A protein surface where a helix runs out into a loop and a strand poses an awkward chemical problem. It displays backbone groups that hydrogen-bond readily to water, mixed with charged side chains and small nonpolar patches, and a binder must compensate for the water it displaces. The site in this case lay on the signal recognition particle 19 kDa protein from Methanomicrobiales, and the binder was a nanobody. All structures described here, and all gains, losses and ties, were computational estimates rather than measurements.

Target sequence: MEKGECILYPCYFNAALSRAEGRRVPRNIAAKGPNANDVERALRRLGIACQAEEHHHPAHWARHEGRIIATYTGKKEALIKKVARAIEVRK

Starting nanobody: QVQLVESGGGLVQPGGRLRLSCAASGFTSDDYGMQWYRQSPGTERELVAAIGYDGGPSDYGDSVKGRFTISRDNAKTTVYLEMNSLKPEDTATYYCSAFDSRGRYWGRGTQVTVSS

Computed backbone of the complex, before any changes:
Amino acid sequence: MEKGECILYPCYFNAALSRAEGRRVPRNIAAKGPNANDVERALRRLGIACQAEEHHHPAHWARHEGRIIATYTGKKEALIKKVARAIEVRK
Amino acid sequence: QVQLVESGGGLVQPGGRLRLSCAASGFTSDDYGMQWYRQSPGTERELVAAIGYDGGPSDYGDSVKGRFTISRDNAKTTVYLEMNSLKPEDTATYYCSAFDSRGRYWGRGTQVTVSS
Repeated sequence: MEKGECILYPCYFNAALSRAEGRRVPRNIAAKGPNANDVERALRRLGIACQAEEHHHPAHWARHEGRIIATYTGKKEALIKKVARAIEVRK
Repeated sequence: QVQLVESGGGLVQPGGRLRLSCAASGFTSDDYGMQWYRQSPGTERELVAAIGYDGGPSDYGDSVKGRFTISRDNAKTTVYLEMNSLKPEDTATYYCSAFDSRGRYWGRGTQVTVSS
């Protein structure tokens, strides 16, 4: 991973998943069924540049939703929390 | 079609200060954050600062933390970069940027030169 890049997966933010299944935030700030578009939209609102890597990654466990590479110089855990709060998916 | 126009660049002595502005228009949705990048000849563009639509600054590049401040006006049409304690290594073309689902938008850039 290059300096200033963080990889985010939609599962990090999914309230329906356990932490063992990939959730990285407490359920009370997680979202119902977030996808890559939801994560991208949250990053755009935060002003954090990002690029989706869809489809080409050999994601054996994913629903093949891809992942997002974000340009961020702080700690990944802080970014994950910022994104969780900025996601607009409610149900 | 986001349009971004930078201004405020110039020549300044080491230790000096400048304020850059980026005027934005053409939003099709209201909720974009914005960034400042810079580039010196022969290098890749590097992030300087990022600001959210609301909620304030979201990131600063390591080399500018504590010296530069990004801010946004109440109308959300202008983003500023206040640059203090300028150093020769801050010499670069400074670009503002935003992006939506179709792609990324850049301004033309404004030159900042820090020299004795």

Residues were numbered sequentially along each chain, without an antibody numbering scheme. The nanobody's CDR1 and CDR2 met the target's helical residues R44 to L46 and the following loop, CDR3 reached C50, and the end of CDR2 and the adjoining framework lay against T71 to T73. Each mutant was built on, and compared with, the best design so far, called the reference. All substitutions were in the nanobody.

## Mutant 1: M34R and S101R

Two arginines were introduced together. M34 in CDR1 had only grazed the target's G47, and S101 in CDR3 had scarcely reached its R44. Predicted binding was weaker, and no reliable pose emerged. Added positive charge may have suited this arginine-bearing helix poorly, but position 34 usually faces the nanobody core, so the effect could not be assigned to either substitution.

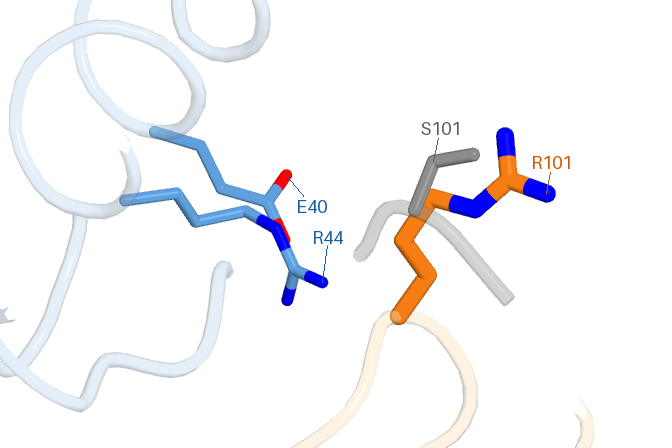
S101R near the target's E40 and R44, with the old side chain in gray, the new one in orange and target residues in blue. Here and below, any dashes link polar atoms that lie close in one sampled model; the description keeps to bonds found in a majority of the models.

## Mutant 2: S58N

S58 in CDR2, which hydrogen-bonded to the backbone of the target's L46 and packed against I48, became asparagine. The calculation strongly disfavored this mutant and left its placement uncertain. Asparagine can also donate a hydrogen bond, and the available contacts did not explain so large a loss on this background.

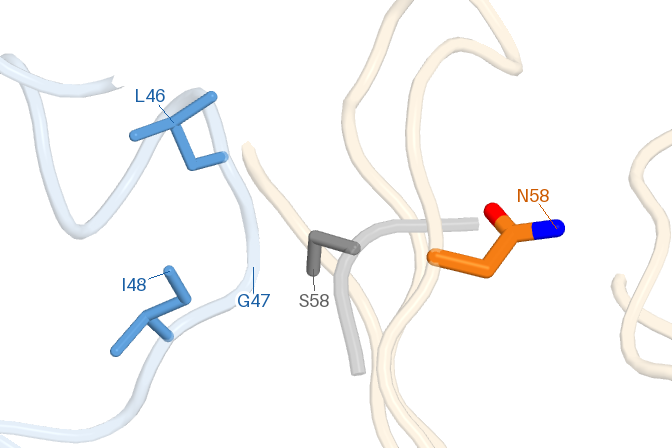
S58N beside the target's L46, G47 and I48, with the mutant laid onto the earlier design's pose.

## Mutant 3: S58L

Leucine was tried at the same position, replacing the serine that touched the target's L46 and I48. The modelled interaction became much weaker, with no dependable binding mode. A leucine side chain cannot hydrogen-bond, so it may have left the L46 backbone without a partner.

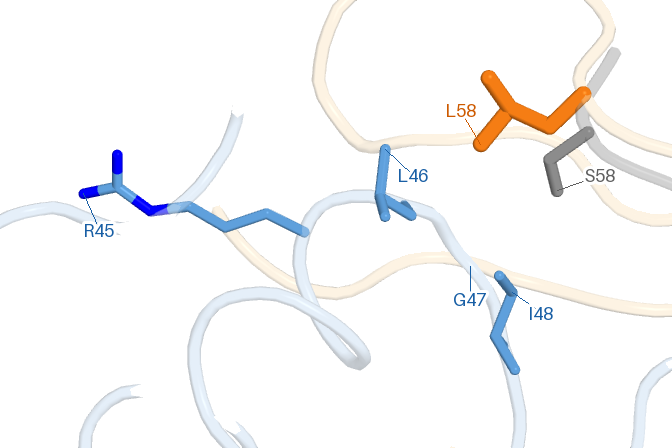
S58L with the target's R45, L46, G47 and I48.

## Mutant 4: G52D

G52 in CDR2 formed a backbone-to-backbone hydrogen bond with the target's L46. With aspartate in its place, the nanobody underperformed in silico and had no convincing pose. Glycine allows two main chains to approach closely, and a side chain here probably got in the way.

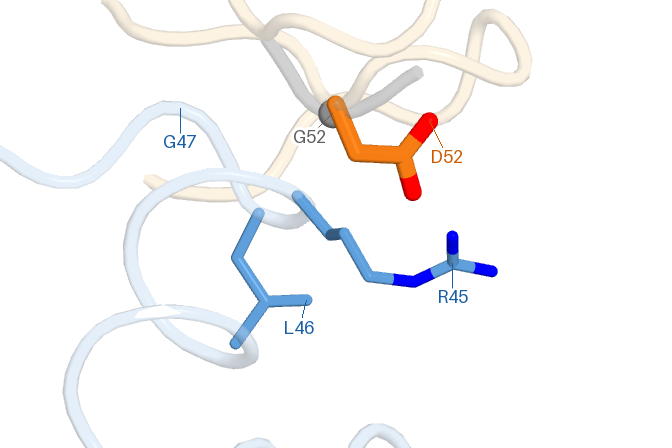
G52D next to the target's R45, L46 and G47.

## Mutant 5: D31K

This substitution reversed a charge in CDR1. D31 packed on the target's R45 and formed a salt bridge with it, while also lying near the like-charged E88. Predicted binding was far weaker, and the complex could not be modelled with confidence. Any attraction of lysine to E88 was presumably outweighed by trading a salt bridge for repulsion from R45.

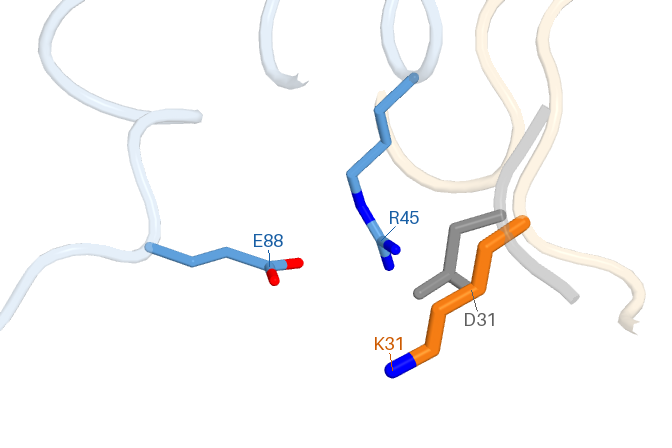
D31K near the target's R45 and E88, with the mutant laid onto the earlier design's pose.

## Mutant 6: F99Y

F99 in CDR3, resting on the target's R44, I48, A49 and C50, gained a hydroxyl group by becoming tyrosine. The modelled interaction was essentially unchanged. Y99 kept the packing and added hydrogen bonds to the backbone of L43, R44 and I48, while the nanobody's D62 lost a salt bridge to the target's K3. The new bonds may merely have repaid that loss and the cost of stripping water from the hydroxyl.

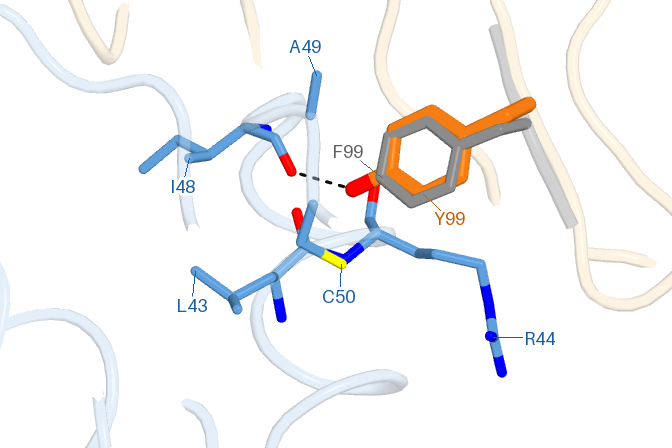
F99Y among the target's L43, R44, I48, A49 and C50.

## Mutant 7: G33A and D59W

G33 in CDR1 shared a backbone hydrogen bond with the target's R44. D59 in CDR2 packed on the target's Y72 and T73 and hydrogen-bonded to both the backbone and side chain of T73. Their replacement by alanine and tryptophan was heavily disfavored by the calculation, which found no trustworthy pose. A methyl group could have crowded the first contact, or the indole could have disrupted the second; the pair did not distinguish these possibilities.

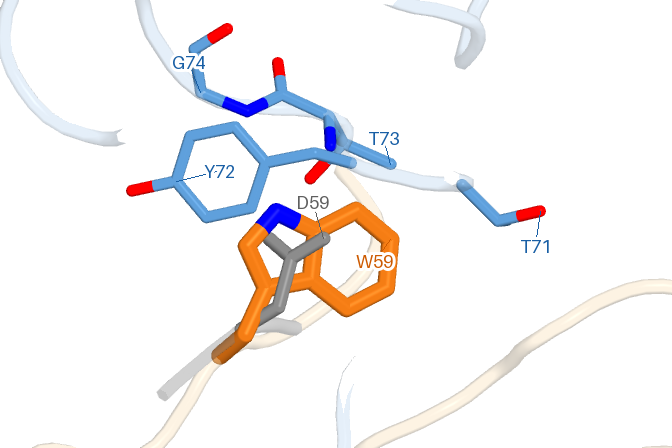
D59W against the target's T71, Y72, T73 and G74, with the mutant laid onto the earlier design's pose.

## Mutant 8: S101D

S101, in marginal contact with the target's R44, was changed to aspartate. This mutant outperformed the starting design in silico and became the reference. D101 formed a salt bridge with R44, and the nanobody's D31 gained one with the target's R41, although the G52–L46 backbone bond and a salt bridge from the nanobody's D54 to R45 were lost. Better charge complementarity with the basic helix was the likely benefit.

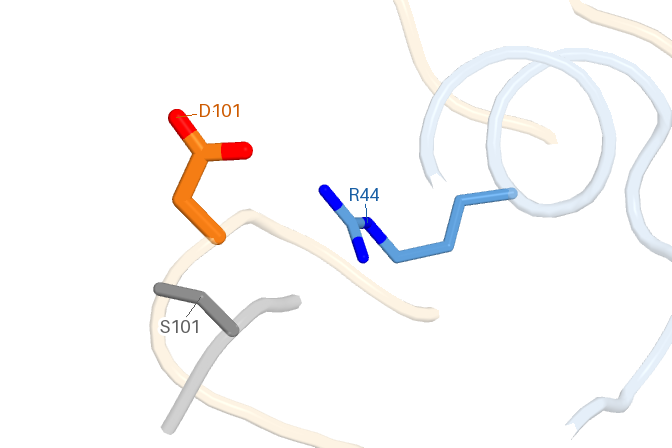
S101D and the target's R44, with the old binder laid onto the new pose.

## Mutant 9: Q35S and D59S

Two polar residues were shortened to serine. Q35 in CDR1 packed on the target's G47 and hydrogen-bonded to its backbone, while D59 engaged Y72 and T73. The modelled interaction weakened sharply, and no pose was well supported. Serine may have been too short to preserve these contacts, though neither substitution was tested alone.

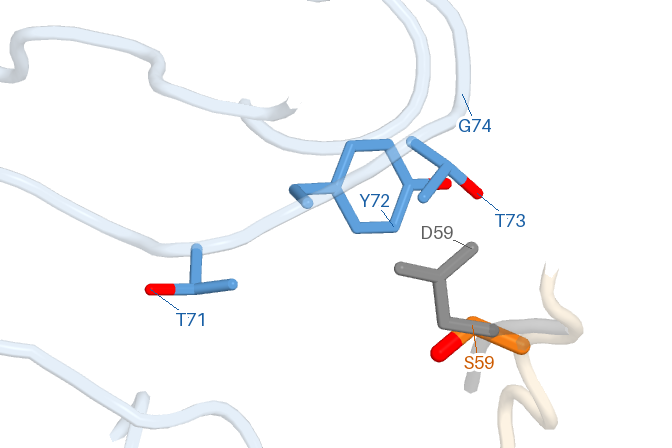
D59S by the target's T71, Y72, T73 and G74, with the mutant laid onto the earlier design's pose.

## Mutant 10: F99Q

In the reference, F99 packed on the target's R44, I48 and A49. Exchanging it for glutamine gave stronger predicted binding, and the substitution was carried forward alongside S101D. Q99 packed on R44 and C50 and hydrogen-bonded to the C50 backbone. The G52–L46 bond returned, while the nanobody's D31 stopped packing on R45. A slimmer, flexible side chain may have let the two backbones settle together while satisfying a polar group on the strand.

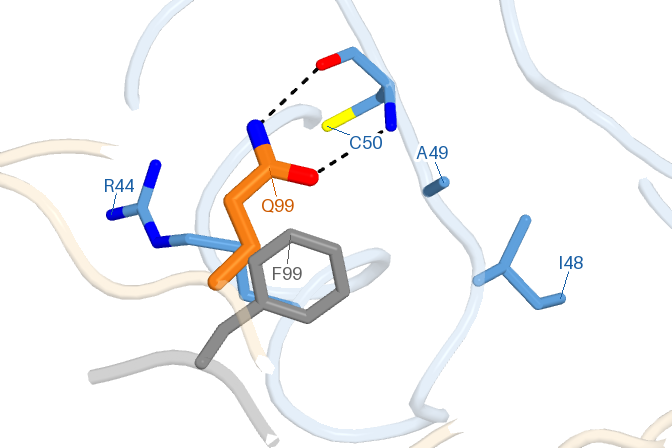
F99Q with the target's R44, I48, A49 and C50.

## Mutant 11: S58N

Asparagine was tried again at position 58, now with D101 and Q99 present. The serine still bonded to the target's L46 backbone and packed on I48. This time the calculation showed no clear preference, and the reference kept serine. N58 preserved the L46 bond and exchanged the I48 packing for a hydrogen bond to the target's K82, apparently an even trade. The contrast with mutant 2 suggested that its effect depended on the rest of the binder.

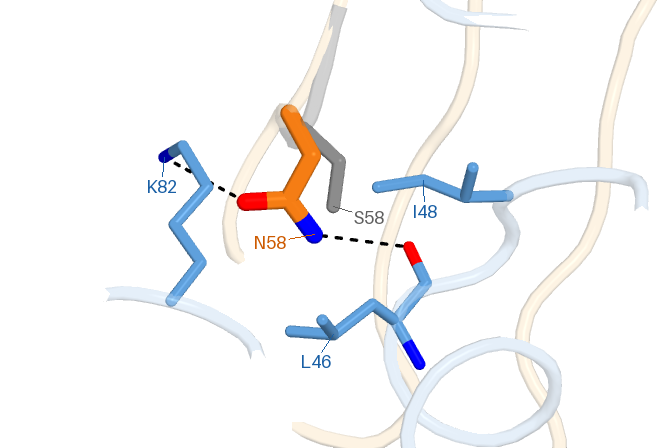
S58N near the target's L46, I48 and K82.

## Mutant 12: Q35L

Q35, which packed and hydrogen-bonded at the target's G47, was replaced by leucine, similar in size but nonpolar. The mutant underperformed badly in silico. L35 packed on the target's A49 instead, and both the G47 bond and the G52–L46 backbone bond disappeared. Hydrophobic contact seemed a poor substitute for an amide that paired with the loop backbone.

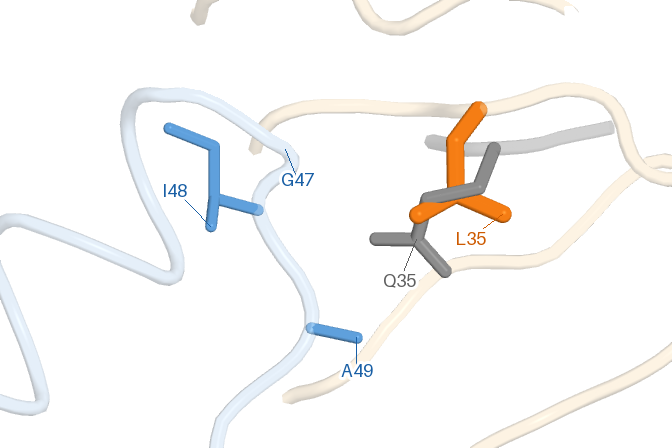
Q35L beside the target's G47, I48 and A49.

## Mutant 13: G52F and D101P

Phenylalanine replaced G52, the backbone partner of the target's L46, and proline replaced D101, which in this reference only brushed the target's R44. Predicted binding became much weaker, with no credible pose. Crowding at position 52 would agree with mutant 4, but proline also removed a negative charge and could have reshaped CDR3.

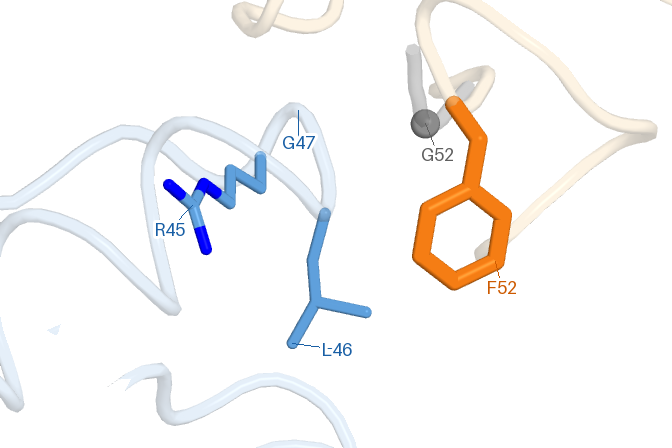
G52F at the target's R45, L46 and G47.

## Mutant 14: P57W

P57 in CDR2 had no persistent contact with the target. Tryptophan there was strongly disfavored by the calculation, and the docking was uncertain. Lost contacts could not account for this. The proline may have held the loop in shape, or the large ring may not have fitted.

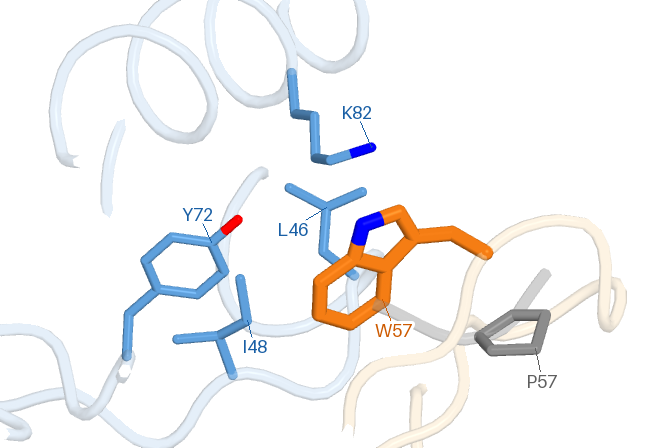
P57W with the target's L46, I48, Y72 and K82.

## Mutant 15: Q99R

Arginine took the place of Q99, which packed on the target's R44 and C50 and bonded to the C50 backbone. The modelled interaction was far weaker and lacked a well-defined pose. Since this position had accommodated three neutral side chains, a long cation beside R44 was the probable difficulty.

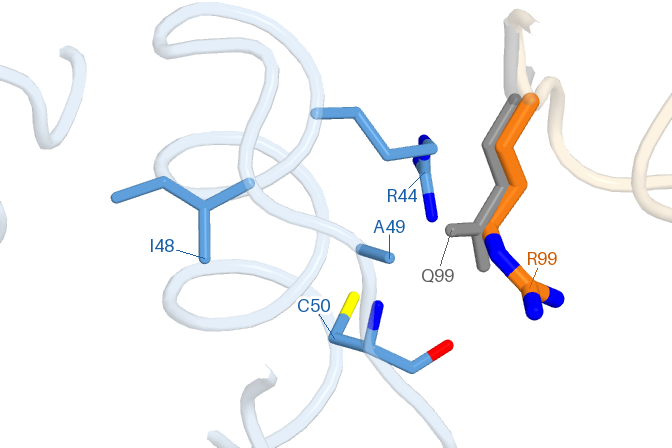
Q99R near the target's R44, I48, A49 and C50, with the mutant laid onto the earlier design's pose.

## Mutant 16: G56I and S58N

G56 in CDR2, which had no lasting target contact, became isoleucine, and S58, the partner of the target's L46 and I48, became asparagine. The calculation favored the pair, and both were kept. N58 hydrogen-bonded to the L46 backbone and to K82, whereas I56 made no steady contact. S58N alone had been neutral on this reference, so the gain appeared to require I56, by itself or together with N58. The contacts did not show why, although replacing glycine may have stiffened the loop.

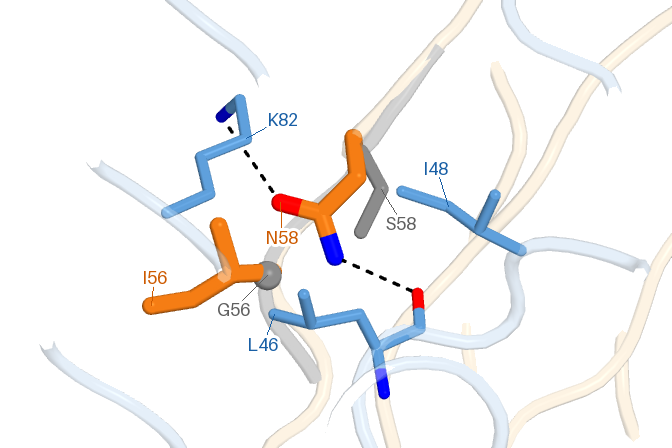
G56I and S58N with the target's L46, I48 and K82.

## The resulting design

Mutant 16 was the best design overall, carrying G56I, S58N, F99Q and S101D. Its predicted binding was much stronger than that of the starting nanobody, and its interface was modelled with moderate confidence.

Final nanobody: QVQLVESGGGLVQPGGRLRLSCAASGFTSDDYGMQWYRQSPGTERELVAAIGYDGIPNDYGDSVKGRFTISRDNAKTTVYLEMNSLKPEDTATYYCSAQDDRGRYWGRGTQVTVSS

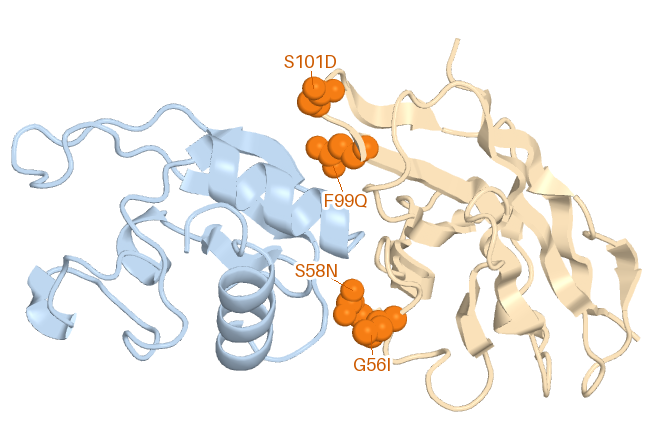
The whole final complex, with the target in pale blue, the nanobody in pale orange and the side chains that differ from the start as orange spheres.

## What the target asked of a binder

The predictions favored a binder that paired with the target's exposed backbone. The nanobody's G33, Y53 and G52 bonded main chain to main chain with the target's R44, R45 and L46, and no mutant that replaced either glycine was favored. Neutral amides at nanobody positions 35, 58 and 99 reached the backbone of G47, L46 and C50, although serine also served at 58. A second patch joined the nanobody's L47, D59 and Y60 to the target's T71 through T73; aspartate at 59 was replaced only in double mutants, both disfavored.

Near the target's arginines, the calculations preferred acidic or neutral residues. Aspartate at 101 helped, though its salt bridge did not persist in the final model. In CDR2, they favored keeping P57 and combining I56 with N58, even though neither P57 nor I56 steadily touched the target. They argued against positive charge at 31 or 99, added bulk at 52 or 57, and leucine at 35 or 58, where a polar side chain had been bonding to the target's backbone.